# An antibody against a MoaD/ThiS family protein

A phenylalanine on one of the target's helices lay at the meeting point of the antibody's two variable domains, with side chains from both gathered around it. The target was a MoaD/ThiS family protein from Bacillota, and the binder was an Fv. All structures and outcomes here were computed, and none was measured.

The target sequence: MQVKIKVYPPPFIKADALDQDNFIEIDEGGTLRQIYQKLKIPLFLSPFIYSTVNYKKTNLDTSLKKGDIVSFISFMSGG

The starting Fv: VH: QVQLVQSGAELKKPGSSVKVSCKASGYTSTPYIDNWVKQAPGQGLEWIGRISSVSGSTHYNQDFKDKATLTVDKSTNTAYMELSSLRSEDTAVYYCARLTPNLLFDWGQGTLVTVSS VL: DIQMTQSPSTLSASVGDRVTITCKASENIGSWLSWYQQKPGKAPKLLIYGASSLRTGVPSRFSGSGSGTDFTLTISSLQPDDFATYYCGQIFSDNLTFGQGTKVEVK

Computed backbone of the complex, before any changes:
């Protein structure tokens, strides 16, 4: 089963994986790590990226549920 | 730019170990990821592993997980790589390479480790 | 692991030539590819990051293009200082990998 997650992507990412309302679908029981993967954000670079679930800082293994909001704050330059 | 200065060349016997240092110049309060790369004589580049300045967590190329141990000392801004159970195949130049949030890699000058009987 | 395949392995060229080196990733890496130059006895030097972003101080005759799996490094007019070995490397996956290198040598 797929669940919809609202995502505010980092500015350096082309958000092709997000729909027009900034939603992305992941498998039920999916984690923040899967959001990184779908947005093509290298997991290797996660130390450079501040990410939150429902406005609380968390780690890549945090489980996501329908209606969760994922936000990214990054101090990386986009290139 | 950050300058990375590595420890000097090492001549080692099989079965011994070596610890290579990589000291960064200047102040660093930003996160960084130190990578280590092997280049055997006449060969290309082979990634050994990385260590995060934020958590100290490591990730190794599986080929090196029983060979290399990476550490950092943030107080001296120095990264270390220890190679154990040295064999002739470990003869190579070893580089540290620091990735910063600007997506730039700065490389150390390299450390030649020669393993001979 | 993502395999990076460079072509050609060796390239003979003259000063003034346009040089093109390709790098193919075994999977989609977005634009997370870097190009490095290495001269004998020296450390690699970053030329291009993010597939196409030129590092400050690198001459404008160097350019990079591509995304996904197919990437190109171009030297528009080869200079004597450009005879070297070039590597691509990806920083997308947890296991960083490099191409095998392309040696650009005097024709």
């Amino acid at each position: 089963m797929q669940v919809k997650i609202k995502v505010y992507p980092p500015p350096f990412i082309k958000a092709d994986a997000l729909d027009q309302d900034n939603f992305i679908e992941i498998d039920e029981g999916g984690t923040l790590r899967q959001i990184y993967q779908k947005l093509k954000i290298p997991l290797f670079l996660s130390p450079f990226i501040y990410s939150t679930v429902n406005y609380k800082k968390t780690n890549l293994d945090t489980s996501l549920k329908k209606g969760d909001i994922v936000s990214f704050i990054s101090f990386m330059s986009g290139g | 730019q950050v300058q990375l200065v590595q420890s000097g060349a090492e001549l080692k016997k099989p079965g011994s170990s070596v610890k290579v240092s990589c000291k960064a110049s200047g102040y660093t309060s930003t996160p960084y990821i130190d990578n280590w790369v092997k280049q055997a004589p006449g060969q290309g580049l082979e990634w050994i592993g990385r260590i995060s300045s934020v958590s100290g967590s490591t990730h190794y190329n599986q080929d090196f997980k029983d060979k290399a141990t990476l550490t950092v000392d943030k107080s001296t801004n120095t990264a270390y790589m220890e190679l154990s159970s040295l064999r002739s195949e470990d003869t190579a130049v070893y580089y540290c390479a620091r990735l910063t949030p600007n997506l730039l890699f700065d490389w150390g000058q390299g450390t030649l480790v020669t393993v001979s009987s | 692991d993502i395999q990076m395949t460079q072509s050609p392995s060796t390239l003979s060229a003259s000063v003034g030539d346009r040089v093109t080196i390709t790098c193919k990733a075994s999977e989609n890496i977005g634009s997370w590819l870097s190009w490095y130059q290495q001269k004998p006895g020296k450390a690699p030097k970053l030329l291009i990051y993010g597939a196409s972003s030129l590092r400050t101080g690198v001459p404008s005759r160097f350019s990079g293009s591509g995304s996904g799996t197919d990437f190109t490094l171009t030297i528009s007019s080869l200079q004597p200082d450009d005879f070297a070995t070039y590597y691509c490397g990806q920083i997308f996956s947890d296991n960083l990998t490099f191409g095998q290198g392309t040696k650009v040598e005097v024709k």

Numbering runs sequentially along each chain, without an antibody numbering scheme. That phenylalanine, target F44, initially met VH I33, R50 and L99 and VL I91 and L96.

## CDR3 loops over the helical patch

VH L99→P/VL I91→S was predicted to strongly disfavor complex formation. VH L99 had rested against target F44 and F48, and VL I91 against F44. The variant had no reliable pose, but proline constrains the backbone and serine is small and polar, so either could have spoiled this hydrophobic fit.

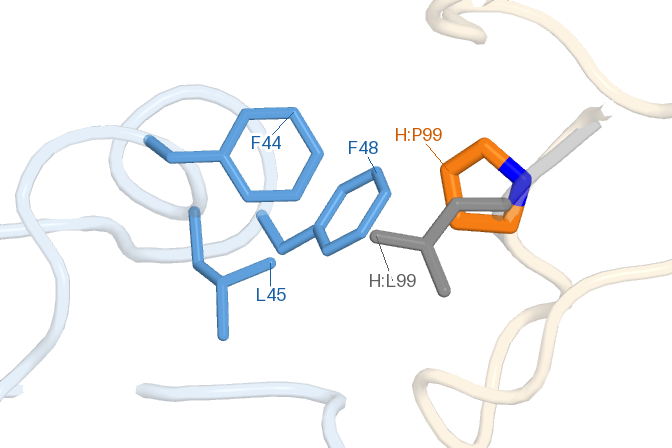
VH L99→P laid onto the earlier pose near target F44, L45 and F48, with the old side chain gray, the new one orange and target residues blue. Only one of the repeated predictions is pictured each time, with dashes for its possible hydrogen bonds; the text goes by what most predictions agree on, which may be fewer bonds.

The computed outcome of VH P101→E/VL D94→F was a large loss in target engagement. VH P101 had lain against target F48 and F75, while VL D94 skimmed L43 and F44. The model could not place this variant with confidence. A charge beside two aromatic rings was a plausible cost, though the new phenylalanine could also have contributed.

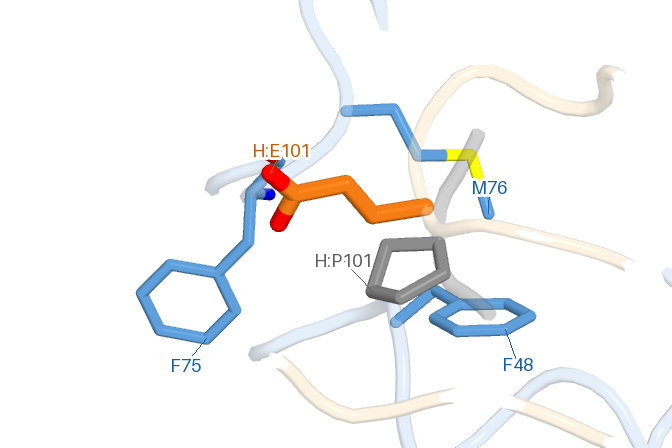
VH P101→E with target F48, F75 and M76.

## Around the rim

The VH V54→W/VL W32→Y form was predicted to grip about as tightly as the running best, still the starting design. VH W54 settled against target P47, which valine had only grazed. VL Y32 kept target P42 and L45 and gained I13, but lost F12, M76 and tryptophan's hydrogen bond to the K40 backbone. VH L103 picked up target F12, so gains may have offset losses.

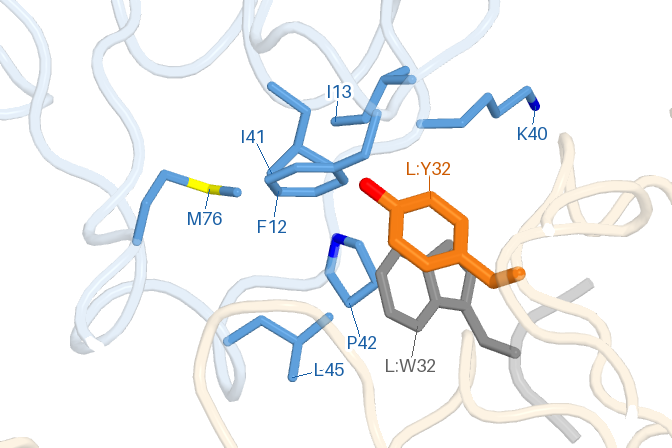
VL W32→Y with target F12, I13, K40, P42, L45 and M76.

The VH P31→L/VL I91→F variant's modelled grip was essentially no tighter or looser than before. VH L31 kept target F48 and reached F75, while VL F91 met F44 as isoleucine had. Both positions appeared to have room for larger hydrophobic side chains.

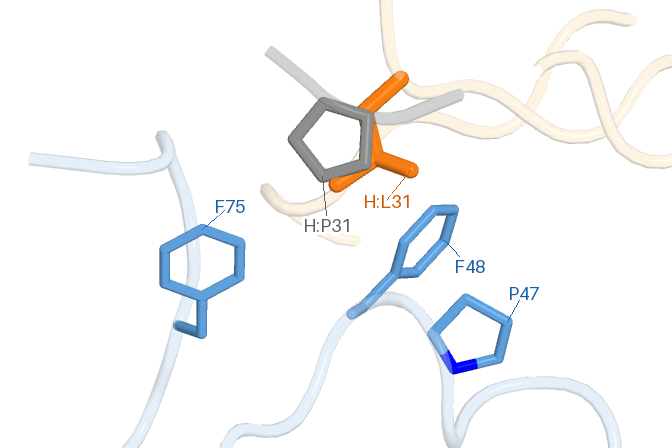
VH P31→L with target P47, F48 and F75.

VH N102→T/VL Y49→L was expected to leave the complex about as strong. VH T102 leaned on target M76, where asparagine had only brushed S77. At the VL framework position, leucine gave up tyrosine's faint touch on target G79.

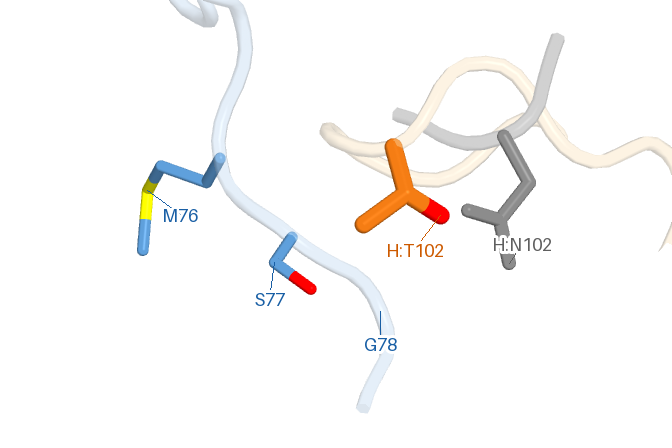
VH N102→T with target M76, S77 and G78.

By the model's reckoning, VH P31→N/VL S93→M bound about as well as the running best. VH N31 stayed against target F48 and added a hydrogen bond to the P47 backbone, perhaps only replacing one to water. VL M93, like serine, hardly reached target F44.

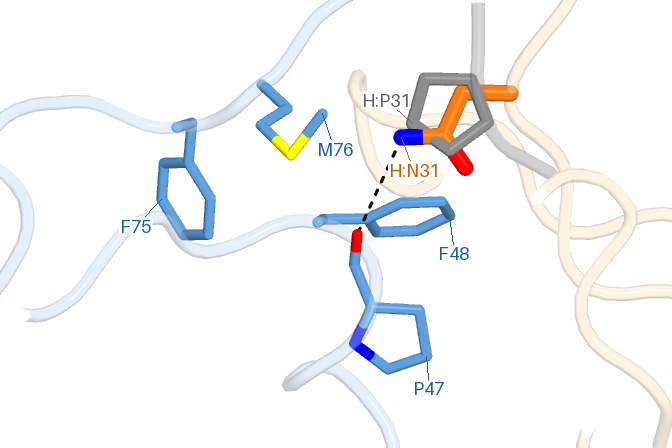
VH P31→N with target P47, F48, F75 and M76.

VH S52→A/VL S53→T likely left complex formation unaffected, according to the prediction. VH A52 sat closer against target P47, and neither residue at VL 53 held a contact. Elsewhere, VH L103 met target L45 and VL F92 formed a backbone hydrogen bond with L43, without evident benefit.

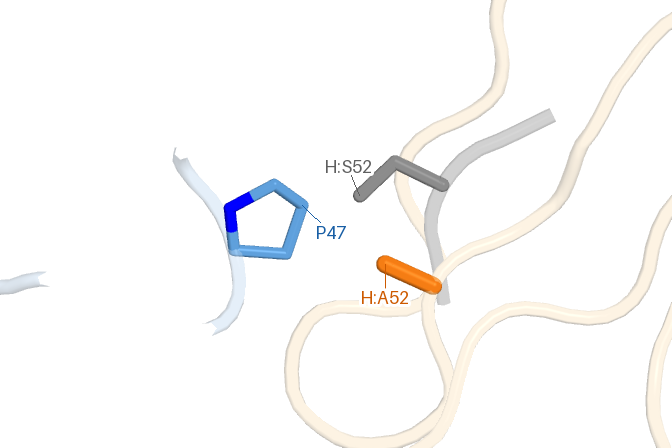
VH S52→A with target P47.

## The hydrophobic center and its flanks

For VH N35→E/VH L103→Y, the predicted outcome was a loss of engagement. VH N35 had no stable target contact, whereas L103 had nestled against target M76. The new pose was uncertain. Tyrosine may have been too bulky, or glutamate may have disturbed the Fv's own packing.

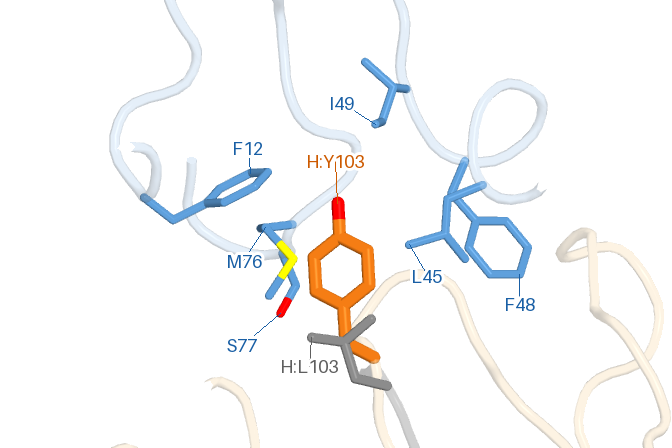
VH L103→Y with target F12, L45, F48, I49, M76 and S77.

The VL F92→N/VL D94→K form was expected to grip less tightly. VL F92 had covered target K40 and P42, and D94 had lain at the edge of L43 and F44. No dependable pose emerged. Losing the ring could have removed useful nonpolar surface, but the charge reversal was not tested separately.

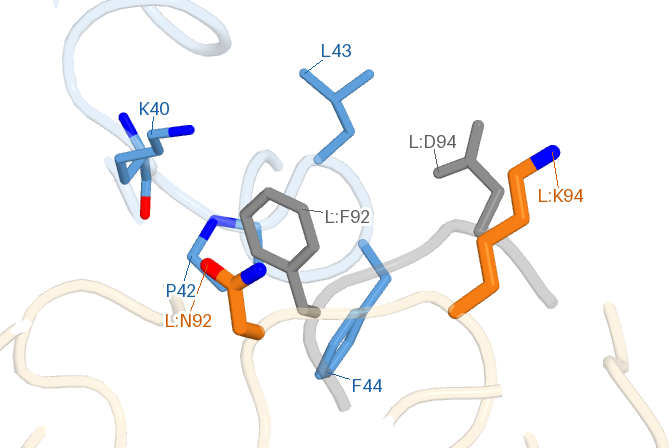
VL F92→N/D94→K with target K40, P42, L43 and F44.

The VH I33→R/VH L99→P variant's predicted grip was much looser. Both original residues had pressed on target F44 and F48, with I33 also reaching P47. The binding geometry was unresolved, but arginine would be poorly suited to burial here. Both variants containing VH P99 fared badly, casting suspicion on proline without isolating it.

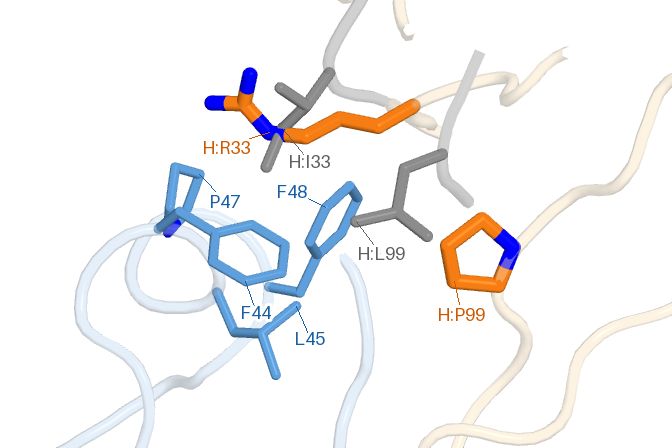
VH I33→R/L99→P with target F44, L45, P47 and F48.

## CDR-L1 and the target's loops

VL G30→N/VL D94→E was expected to strengthen the complex, and it became the running best. Glycine had made no lasting contact, whereas VL N30 hydrogen-bonded to the target K14 backbone and lay against K40. VL E94 remained peripheral to target L43 and F44, and VH L103 gained F12. An amide pairing with loop backbone offered a plausible explanation, although the changes came together.

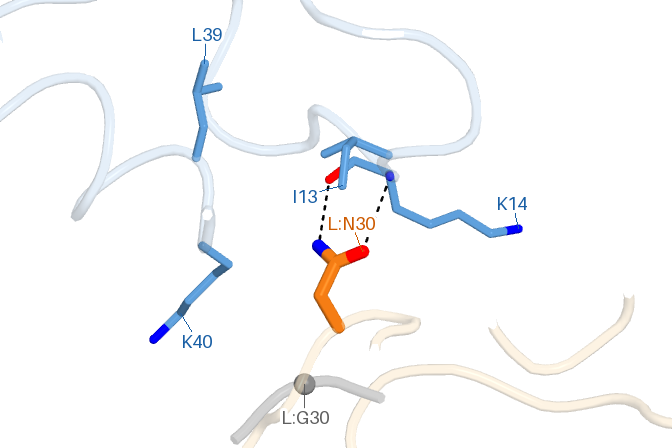
VL G30→N with target I13, K14, L39 and K40.

The model rated VH S52→D/VL S31→T a stronger binder than the running best, and both changes were carried forward. VH D52 grazed target P47, which serine had not steadily reached in the preceding design. VL T31 added I13 to serine's light contacts with target F12 and K14. VH T30 also gained target G78, and VH L103 gained F75. These small shifts did not clearly explain the result.

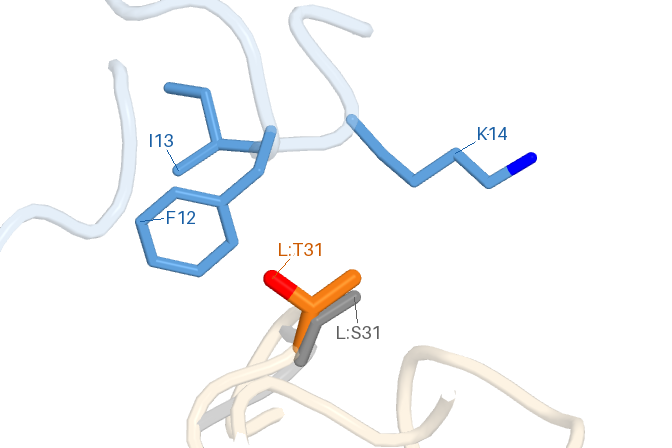
VL S31→T with target F12, I13 and K14.

VH I33→L/VL T31→I likely made little difference to computed complex formation, and was not kept. VH L33 preserved contact with target F44 and F48, and VL I31 fitted more closely against F12 and I13. However, VH L99 lost target F48 and VH L103 lost F12, possibly cancelling any gain.

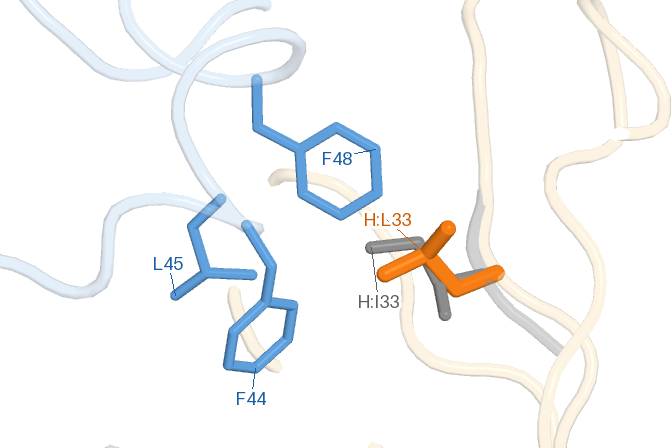
VH I33→L with target F44, L45 and F48.

VL N28→G/VL N30→Q brought a large loss in predicted engagement. VL G28 gave up target K40. VL Q30 lost asparagine's bond to the target K14 backbone and only skimmed I13, K14, L39 and K40. VL W32 also lost target I41 and its bond to the K40 backbone, while VH T30 lost G78. A longer amide and a more flexible backbone may together have unsettled CDR-L1.

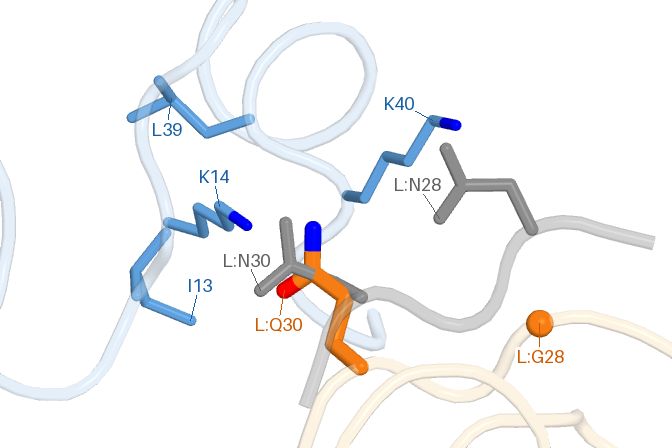
VL N28→G/N30→Q with target I13, K14, L39 and K40.

## CDR-L2 and the VH periphery

The VH Y32→F/VL G50→I form was modelled as gripping more tightly, and it became the running best. VH 32 only brushed target F48 with either ring. VL I50 rested on target F12, which glycine had scarcely reached, suggesting useful new hydrophobic contact. VL T31 also closed onto target I13, although VH T30 lost G78 and VL W32 lost F75.

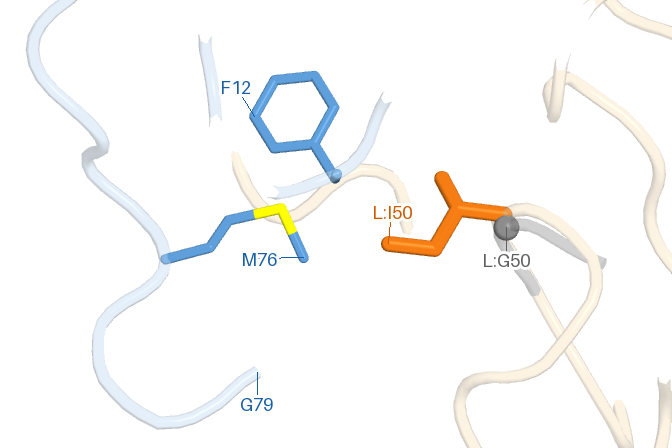
VL G50→I with target F12, M76 and G79.

The VH F32→Y/VH N102→S variant's computed grip was about the same as before, and it was not kept. VH 32 still grazed target F48 and VH 102 still grazed M76, while VL T56 gained G79. Restoring tyrosine at no apparent cost hinted that VL I50 had supplied the preceding gain, though the serine change left room for doubt.

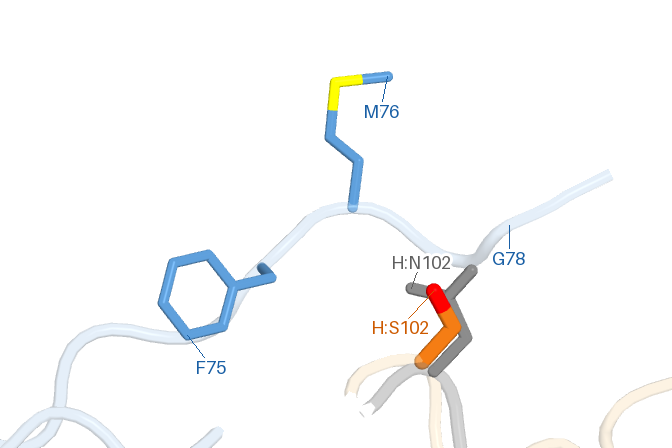
VH N102→S with target F75, M76 and G78.

## The whole interface

The best design overall carried VH Y32→F/S52→D and VL G30→N/S31→T/G50→I/D94→E. It had a confidently modelled interface and was predicted to bind far better than the start.

Its sequence: VH: QVQLVQSGAELKKPGSSVKVSCKASGYTSTPFIDNWVKQAPGQGLEWIGRIDSVSGSTHYNQDFKDKATLTVDKSTNTAYMELSSLRSEDTAVYYCARLTPNLLFDWGQGTLVTVSS VL: DIQMTQSPSTLSASVGDRVTITCKASENINTWLSWYQQKPGKAPKLLIYIASSLRTGVPSRFSGSGSGTDFTLTISSLQPDDFATYYCGQIFSENLTFGQGTKVEVK

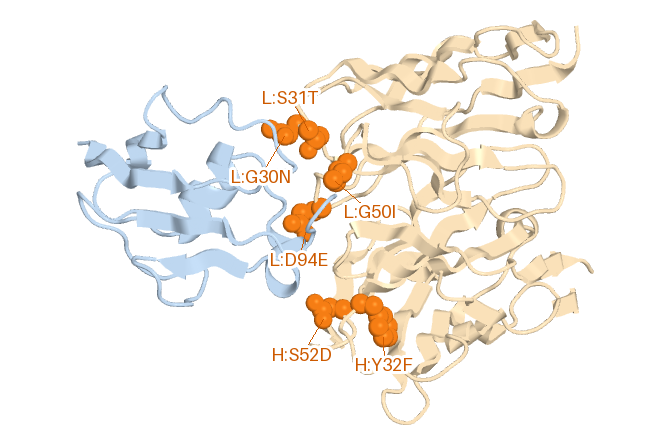
The final complex, with the target pale blue, the binder pale orange and side chains that differ from the start as orange spheres.

The predictions favored a largely nonpolar cover for the target's helical patch: VH I33, L99 and P31/P101 around target F48, and VH I33, VH R50 and VL L96 around F44. Leucine at VH 33 and phenylalanine at VL 91 appeared acceptable. Aromatic VL W32 and F92 flanked target P42, while aliphatic VH L103 and VL I50 covered F12.

Along the target's loops, the predictions favored side chains able to hydrogen-bond to backbone: VL N30 to target K14, VL T31 to F12 and VL W32 to K40, with VL N28 alongside K40. Extra contacts at the VH rim often brought no predicted gain.

With the caveat that every change was tested in a pair, the predictions argued against proline at VH 99, charge at VH 33, 35 or 101, tyrosine at VH 103, small polar residues at VL 91 or 92, and replacing the asparagines at VL 28 and 30 with glycine and glutamine.